Side-chain substitutions in a minibinder against a Bacillota phosphoesterase

The surface that the binder covers on this Bacillota phosphoesterase combines an exposed β-strand edge, a patch of leucines, loops with accessible backbone groups and an acidic helix face. The binder, a miniprotein of 66 residues, lays its N-terminal loop along the strand, its first helix over the leucines and its third helix beside the acidic face. All structures and binding effects described here are predicted by computation, not measured in a laboratory.

Target sequence, possibly one domain of the protein: MRIIVASDSHGHNEILDTIYDQHPEASLFLHCGDLCDDPRNYPNWLFVLGNNDFWGEFPNRRILSVGTHRLFMEHSHRCSFFHREDDLVRLAKGHACDIVCFGHTHRSYIEKRKGVFLLNPGSTWMSRDGNPPSYAILDVDTSISAQIVFLDQ

Starting binder sequence: QEEETDVEPYVQARAFLPLLVKFIAELDEDALWRELERNGSPKTQEIARKRYEHYLRRERRRRRRR

Folding the sequences together gives this model.
Amino acid sequence: MRIIVASDSHGHNEILDTIYDQHPEASLFLHCGDLCDDPRNYPNWLFVLGNNDFWGEFPNRRILSVGTHRLFMEHSHRCSFFHREDDLVRLAKGHACDIVCFGHTHRSYIEKRKGVFLLNPGSTWMSRDGNPPSYAILDVDTSISAQIVFLDQ
Amino acid sequence: QEEETDVEPYVQARAFLPLLVKFIAELDEDALWRELERNGSPKTQEIARKRYEHYLRRERRRRRRR
Repeated sequence: MRIIVASDSHGHNEILDTIYDQHPEASLFLHCGDLCDDPRNYPNWLFVLGNNDFWGEFPNRRILSVGTHRLFMEHSHRCSFFHREDDLVRLAKGHACDIVCFGHTHRSYIEKRKGVFLLNPGSTWMSRDGNPPSYAILDVDTSISAQIVFLDQ
Repeated sequence: QEEETDVEPYVQARAFLPLLVKFIAELDEDALWRELERNGSPKTQEIARKRYEHYLRRERRRRRRR
């Protein structure tokens, strides 16, 4: 199954429809928080609450079963500044999840840590690591793989 | 708030909209909606209708810009 993961669009949200149209092969579209708009305006995407989300109803986290894998989805703004990834691994294992999709940092990130696949797609609006804005493609089959897609200006 | 999310309605609704768009012009849109009503869960139907309404709003905006 191909899953598109975006995050931290911060009200610059037309890109979400553009990404959706560009991926007819993808089955799910996940946004890891800080939409900064009403999620009902973007029915193609599944959302979680970011620290700048004030409109509409957002779950704090989502747990998705994808084939034999379980995906934990959370913005991560309540995780430790210094131990964010270890906090996310602990949370994922506590929910029997082997995949984590998160946001908040505006930094794209892919790592497998202690049996948990960690993915941050970066921000579709503004990166904090000198790279262009980004989203991710997550492929979940027997194995898990991901790639960061940079948005050209 | 923790939420277990059943992905199947979202996956099913994703497959439906391209078919509907393909058949809008001159084919039987009502037959596609009737098939969804027979074989889709209430949640799949809800998602598909919201996504179709969103698609129509986007199409109206594109046409006005031309």

Each trial mutates the parent sequence, meaning the best design up to that point, and is judged against it.

Trial 1. If R51Q is made in the binder's third helix, predicted binding stays about the same. The arginine lies against target P43 and N44 and hydrogen-bonds to the backbone of both. Glutamine still touches both but keeps only the bond to P43, while binder T5 gains contact with target L46. A shorter, neutral side chain appears adequate here, but the parent sequence is retained.

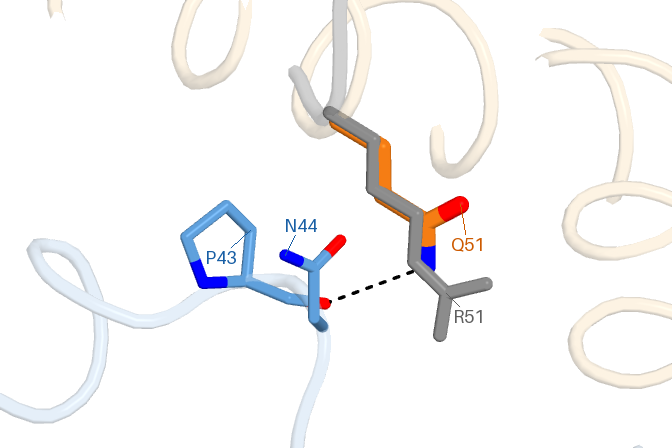
R51Q beside target P43 and N44, with the old side chain in gray, the new one in orange and target residues in blue. Only one of the repeated predictions is pictured each time, with dashes for its possible hydrogen bonds; the text follows the consensus of the predictions, so the two can differ.

Trial 2. In the R14Y variant, the modelled association with the target is far weaker than in the parent sequence. From the first helix, R14 hydrogen-bonds to the backbone of target Y20, H23 and A26 and to the Y20 side chain, while resting against Y20, S27 and F29. The variant cannot be placed on the target with confidence, so its contacts are unknown. A rigid phenol presumably cannot replace the spread of donors on a guanidinium group, and arginine stays.

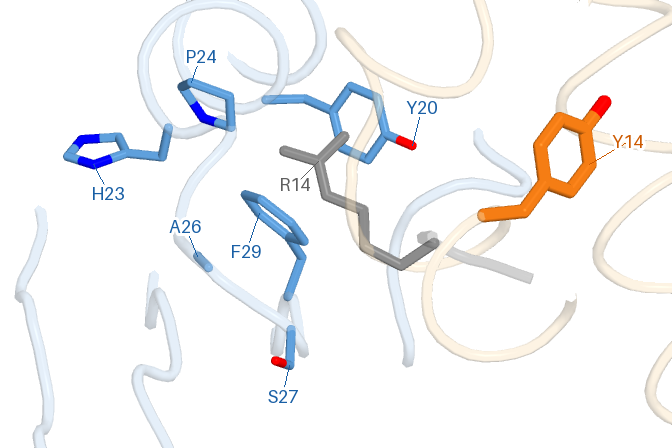
R14Y, laid onto the earlier design's pose, near target Y20, H23, P24, A26, S27 and F29.

Trial 3. Benchmarked against the parent sequence, Y10F ranks about equally for predicted binding. Either ring at this first-helix position sits against target L46. Removing the hydroxyl leaves that nonpolar contact intact, which suggests that the ring is the useful part. The mutation is not carried forward.

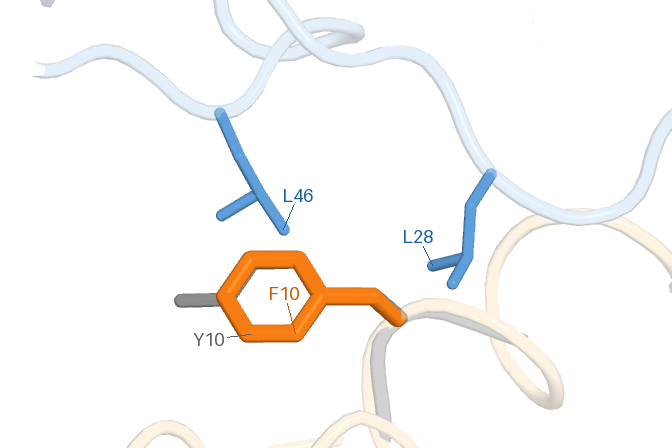
Y10F with target L28 and L46.

Trial 4. In the H54F variant, the binder's predicted hold on the target is weaker. H54, in the third helix, hydrogen-bonds to target D17 and leans on P43. No reliable bound arrangement emerges for the variant. Phenylalanine offers a ring but no polar group for the carboxylate, a plausible reason for the loss, and histidine is kept.

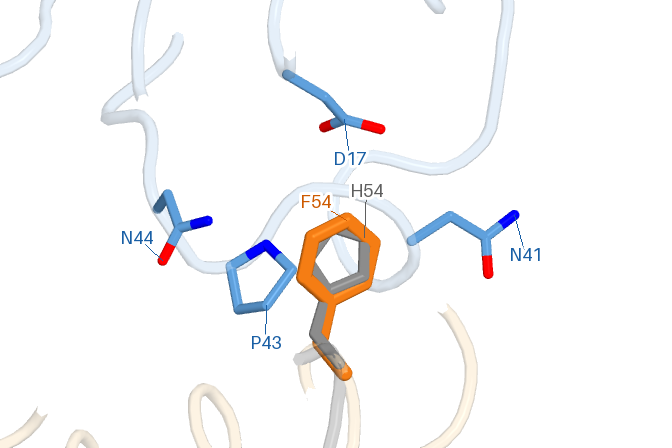
H54F among target D17, N41, P43 and N44.

Trial 5. If Q1F is introduced at the tip of the N-terminal loop, computed binding is essentially unchanged. Q1 forms main-chain hydrogen bonds with target N60 and R61. Phenylalanine bonds through its backbone to N60 alone, and binder V11 loses contact with target L28. The ring finds no partner of its own, and the parent sequence stands.

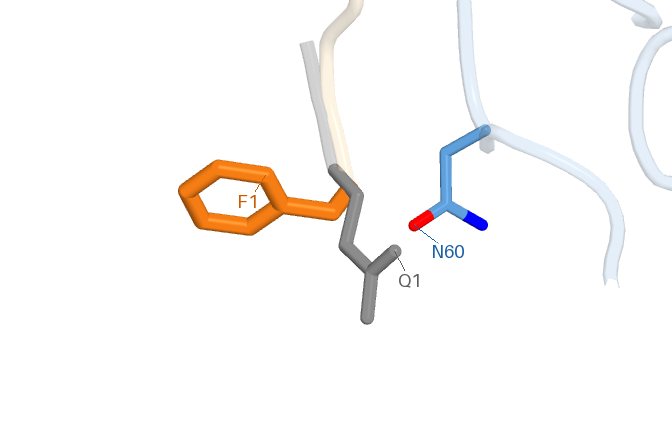
Q1F next to target N60.

Trial 6. In the Q1Y variant, the association is predicted to be about as strong as in the parent sequence. Tyrosine also keeps backbone bonding to target N60 and gives up R61, but it additionally settles against target F58 and P59. Elsewhere, the salt bridge from binder R65 to target E14 disappears. The new packing brings no net benefit, perhaps because a chain end is mobile, and it is not adopted.

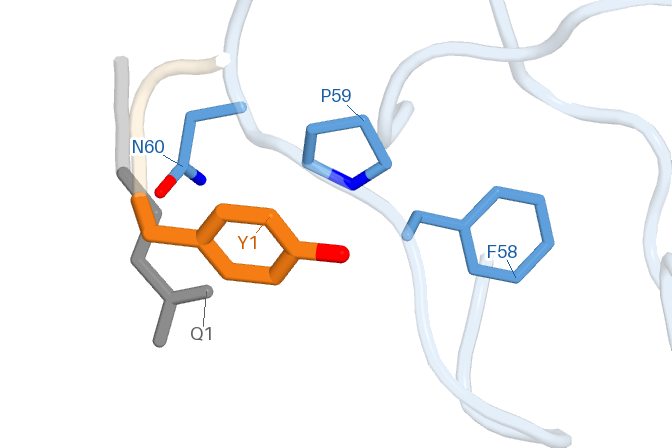
Q1Y alongside target F58, P59 and N60.

Trial 7. Set against the parent sequence, K50A ranks about level for predicted binding. The lysine, in the third helix, only grazes target P43, and so does alanine. Its length and charge therefore seem to contribute little to the interface. With nothing gained, lysine remains.

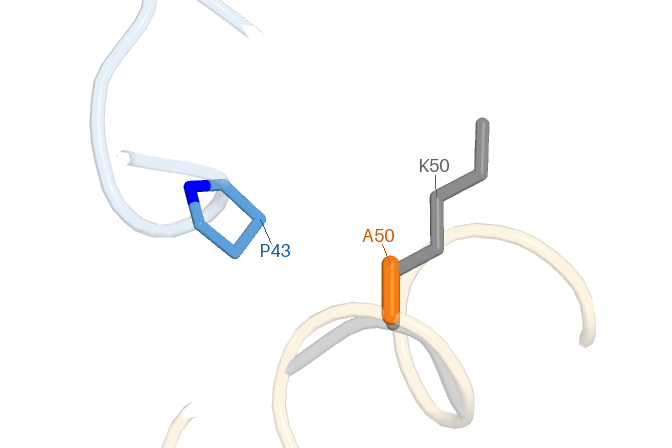
K50A near target P43.

Trial 8. With Q1E, the binder's modelled grip is much as before. Glutamate loses the backbone bonds that glutamine makes to target N60 and R61, and merely brushes R61, forming no salt bridge despite the opposite charges. Together with the aromatic variants, this suggests that little depends on the first residue. The parent sequence keeps Q1.

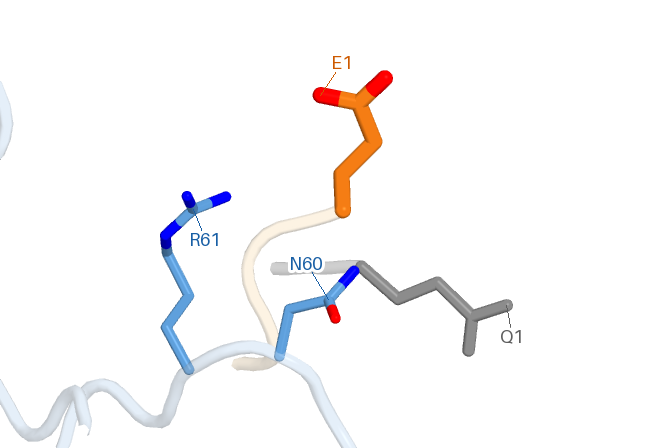
Q1E with target N60 and R61.

Trial 9. If E4V is made in the N-terminal loop, binding is expected to stay roughly where it is. E4 lies against target I63 and forms a salt bridge with R70. Valine cannot make that bridge and scarcely reaches I63. The ion pair may be worth little because water competes for exposed charges. The mutation is set aside.

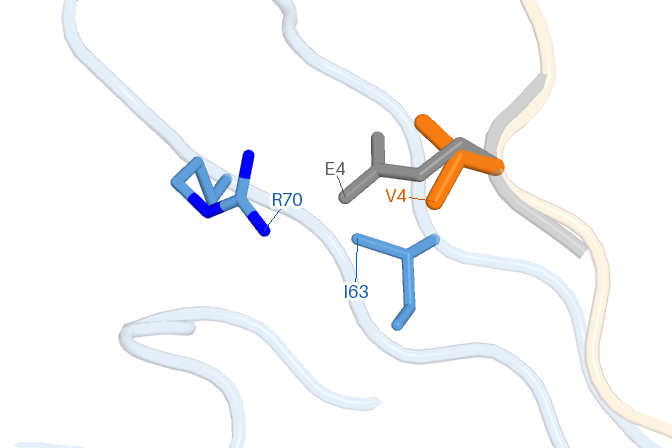
E4V beside target I63 and R70.

Trial 10. In the E4Q variant, the computed association is comparable to that of the parent sequence. Glutamine preserves the shape of glutamate and its contact with target I63, but not the salt bridge to R70. This is a cleaner test of the charge, which again appears dispensable. The parent sequence is unchanged.

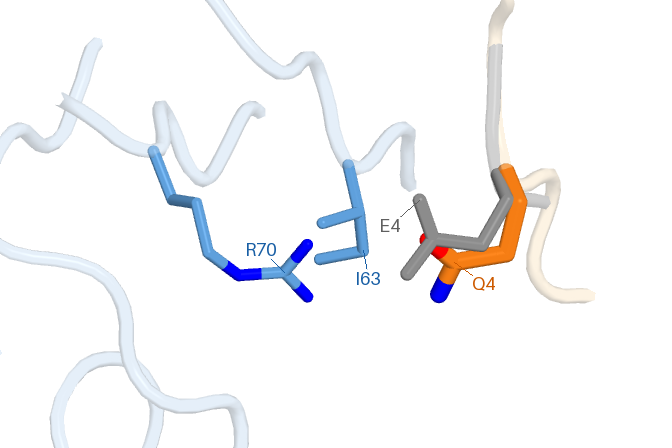
E4Q beside target I63 and R70.

Trial 11. Compared with the parent sequence, E4L ranks about the same for predicted binding. Leucine likewise meets target I63 and forfeits the bridge to R70. Pairing one aliphatic side chain with another yields no evident advantage, so the position appears tolerant of polar and nonpolar residues alike. E4 is retained.

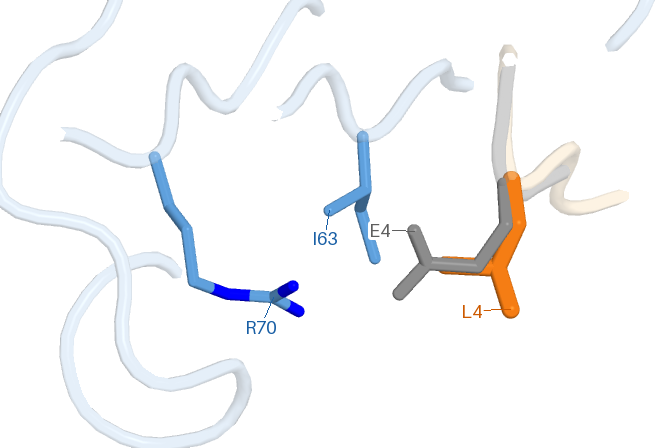
E4L beside target I63 and R70.

Trial 12. In the P18V variant, the binder's predicted hold is far stronger. P18, in the first helix, has no persistent contact with the target. Valine nestles against target P24, and binder V11 gains contact with target M1. A small nonpolar side chain suits the hydrophobic ring of P24. Replacing proline also restores a backbone NH, which may regularize the helix one turn from binder R14, although the trial cannot separate these effects. This variant becomes the parent sequence.

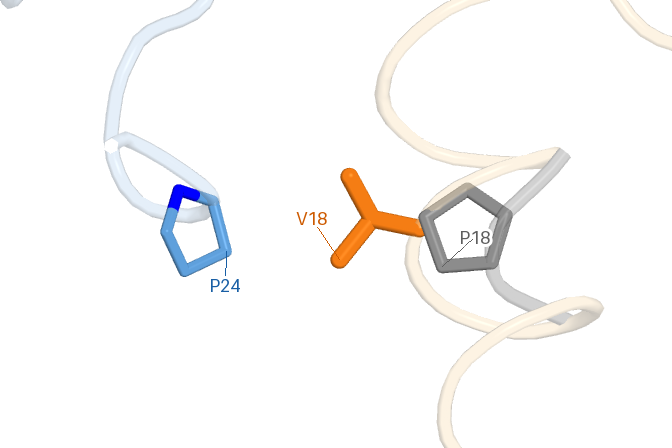
P18V next to target P24.

Trial 13. If E3Q is added in the N-terminal loop, predicted binding holds about steady. E3 touches target P59, pairs its backbone with R61 and I63, and forms a salt bridge with target R62. Glutamine keeps the backbone pairing, replaces the bridge with a hydrogen bond and loses the P59 contact. The negative charge seems unnecessary, but the mutation is not taken up.

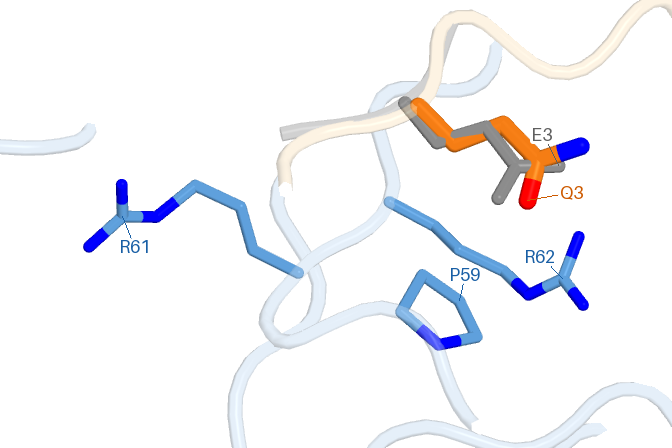
E3Q with target P59, R61 and R62.

Trial 14. In the E3Y variant, the association is computed to be stronger than in the parent sequence. Tyrosine gives up the bridge to target R62, the P59 contact and the backbone bond to R61, while preserving the backbone bond to I63. It now lies against target R61, I63 and H95, and binder E2 ceases to rest on R61. Since removing the charge with glutamine makes little difference, the gain probably comes from the broad ring, which suits the flat faces of arginine and histidine and the hydrocarbon of isoleucine. The parent sequence now carries E3Y as well as P18V.

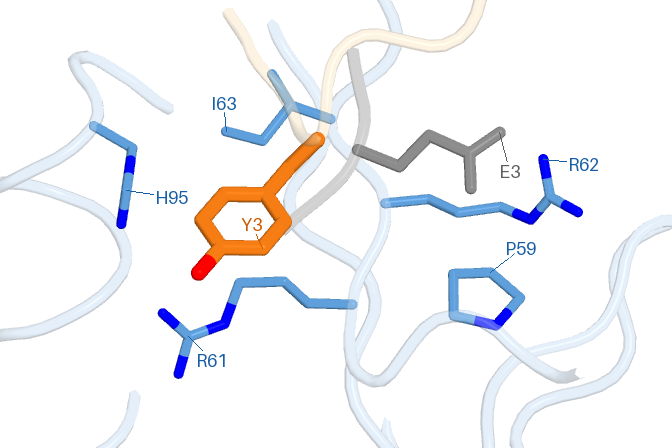
E3Y among target P59, R61, R62, I63 and H95.

Trial 15. Benchmarked against this parent sequence, R14H ranks lower for predicted binding. Histidine retains hydrogen bonds to the side chain of target Y20 and the backbone of A26, and still touches Y20 and F29. It loses the backbone bonds to Y20 and H23 and the contact with S27, while binder V11 parts from target M1. As with tyrosine, the likely shortfall is that a ring cannot match the flexible reach and donor array of arginine, which is kept.

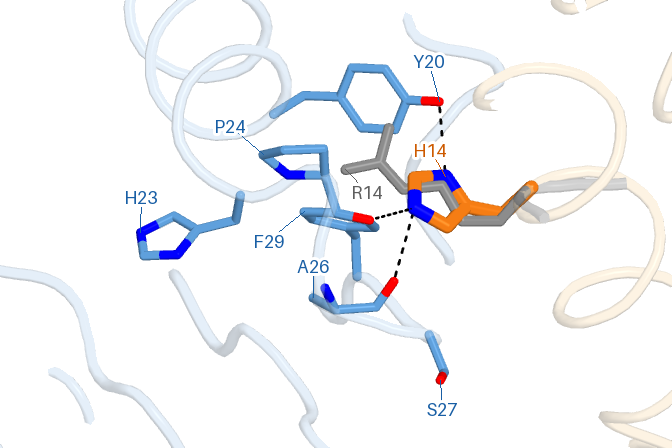
R14H near target Y20, H23, P24, A26, S27 and F29.

Trial 16. In the K50R variant, the binder's hold is predicted to be weaker. Arginine makes fuller contact with target P43, which lysine only skims, and the charge is conserved. The contacts do not explain the decline, but they show that touching more of the target need not help. Lysine stays.

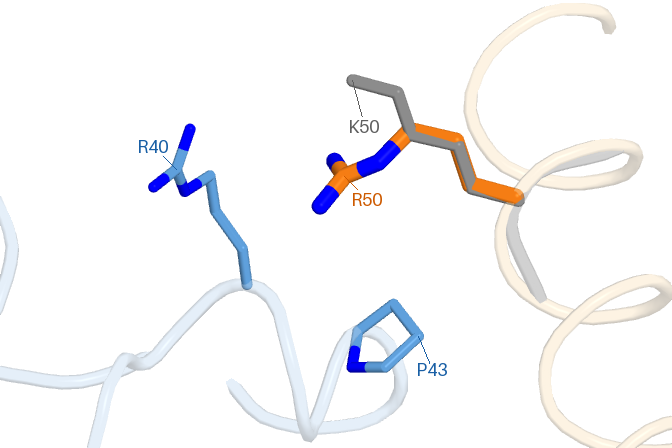
K50R with target R40 and P43.

The best design overall combines E3Y and P18V. It is predicted to bind far better than the starting design, and its interface is modelled with confidence.

Final binder sequence: QEYETDVEPYVQARAFLVLLVKFIAELDEDALWRELERNGSPKTQEIARKRYEHYLRRERRRRRRR

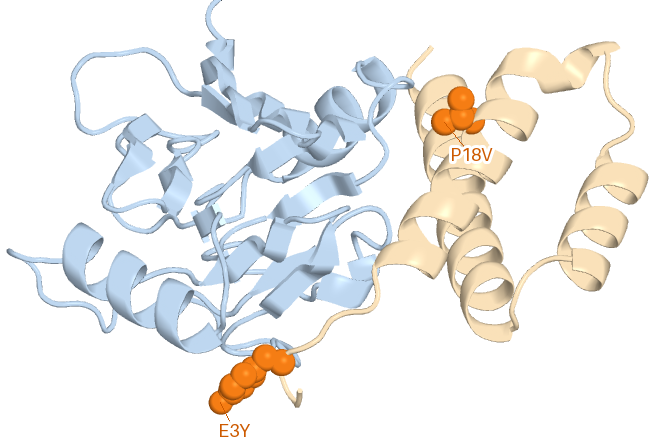
The whole final complex, with the target in pale blue, the binder in pale orange and the side chains that differ from the start as orange spheres.

For this target, the predictions favor a binder that surrounds a polar anchor with well-placed packing. The anchor is arginine at binder position 14, bonded to the target backbone at Y20, H23 and A26. Position 18 favors valine against target P24, and position 3 favors tyrosine against target R61, I63 and H95. Position 54 favors histidine, probably as a hydrogen-bonding partner for target D17, while position 10 accepts tyrosine or phenylalanine against L46.

Other contacts persist without being tested by mutation. Binder T5 pairs with the target strand at I63, V7 covers L28 and L64, and binder R58 and R62 form salt bridges to the acidic helix, R58 with D17 and D21 and R62 with D21. Positions 1 and 4 tolerate varied side chains, and position 51 accepts glutamine. The predictions argue against tyrosine or histidine at 14, proline at 18, phenylalanine at 54 and arginine at 50.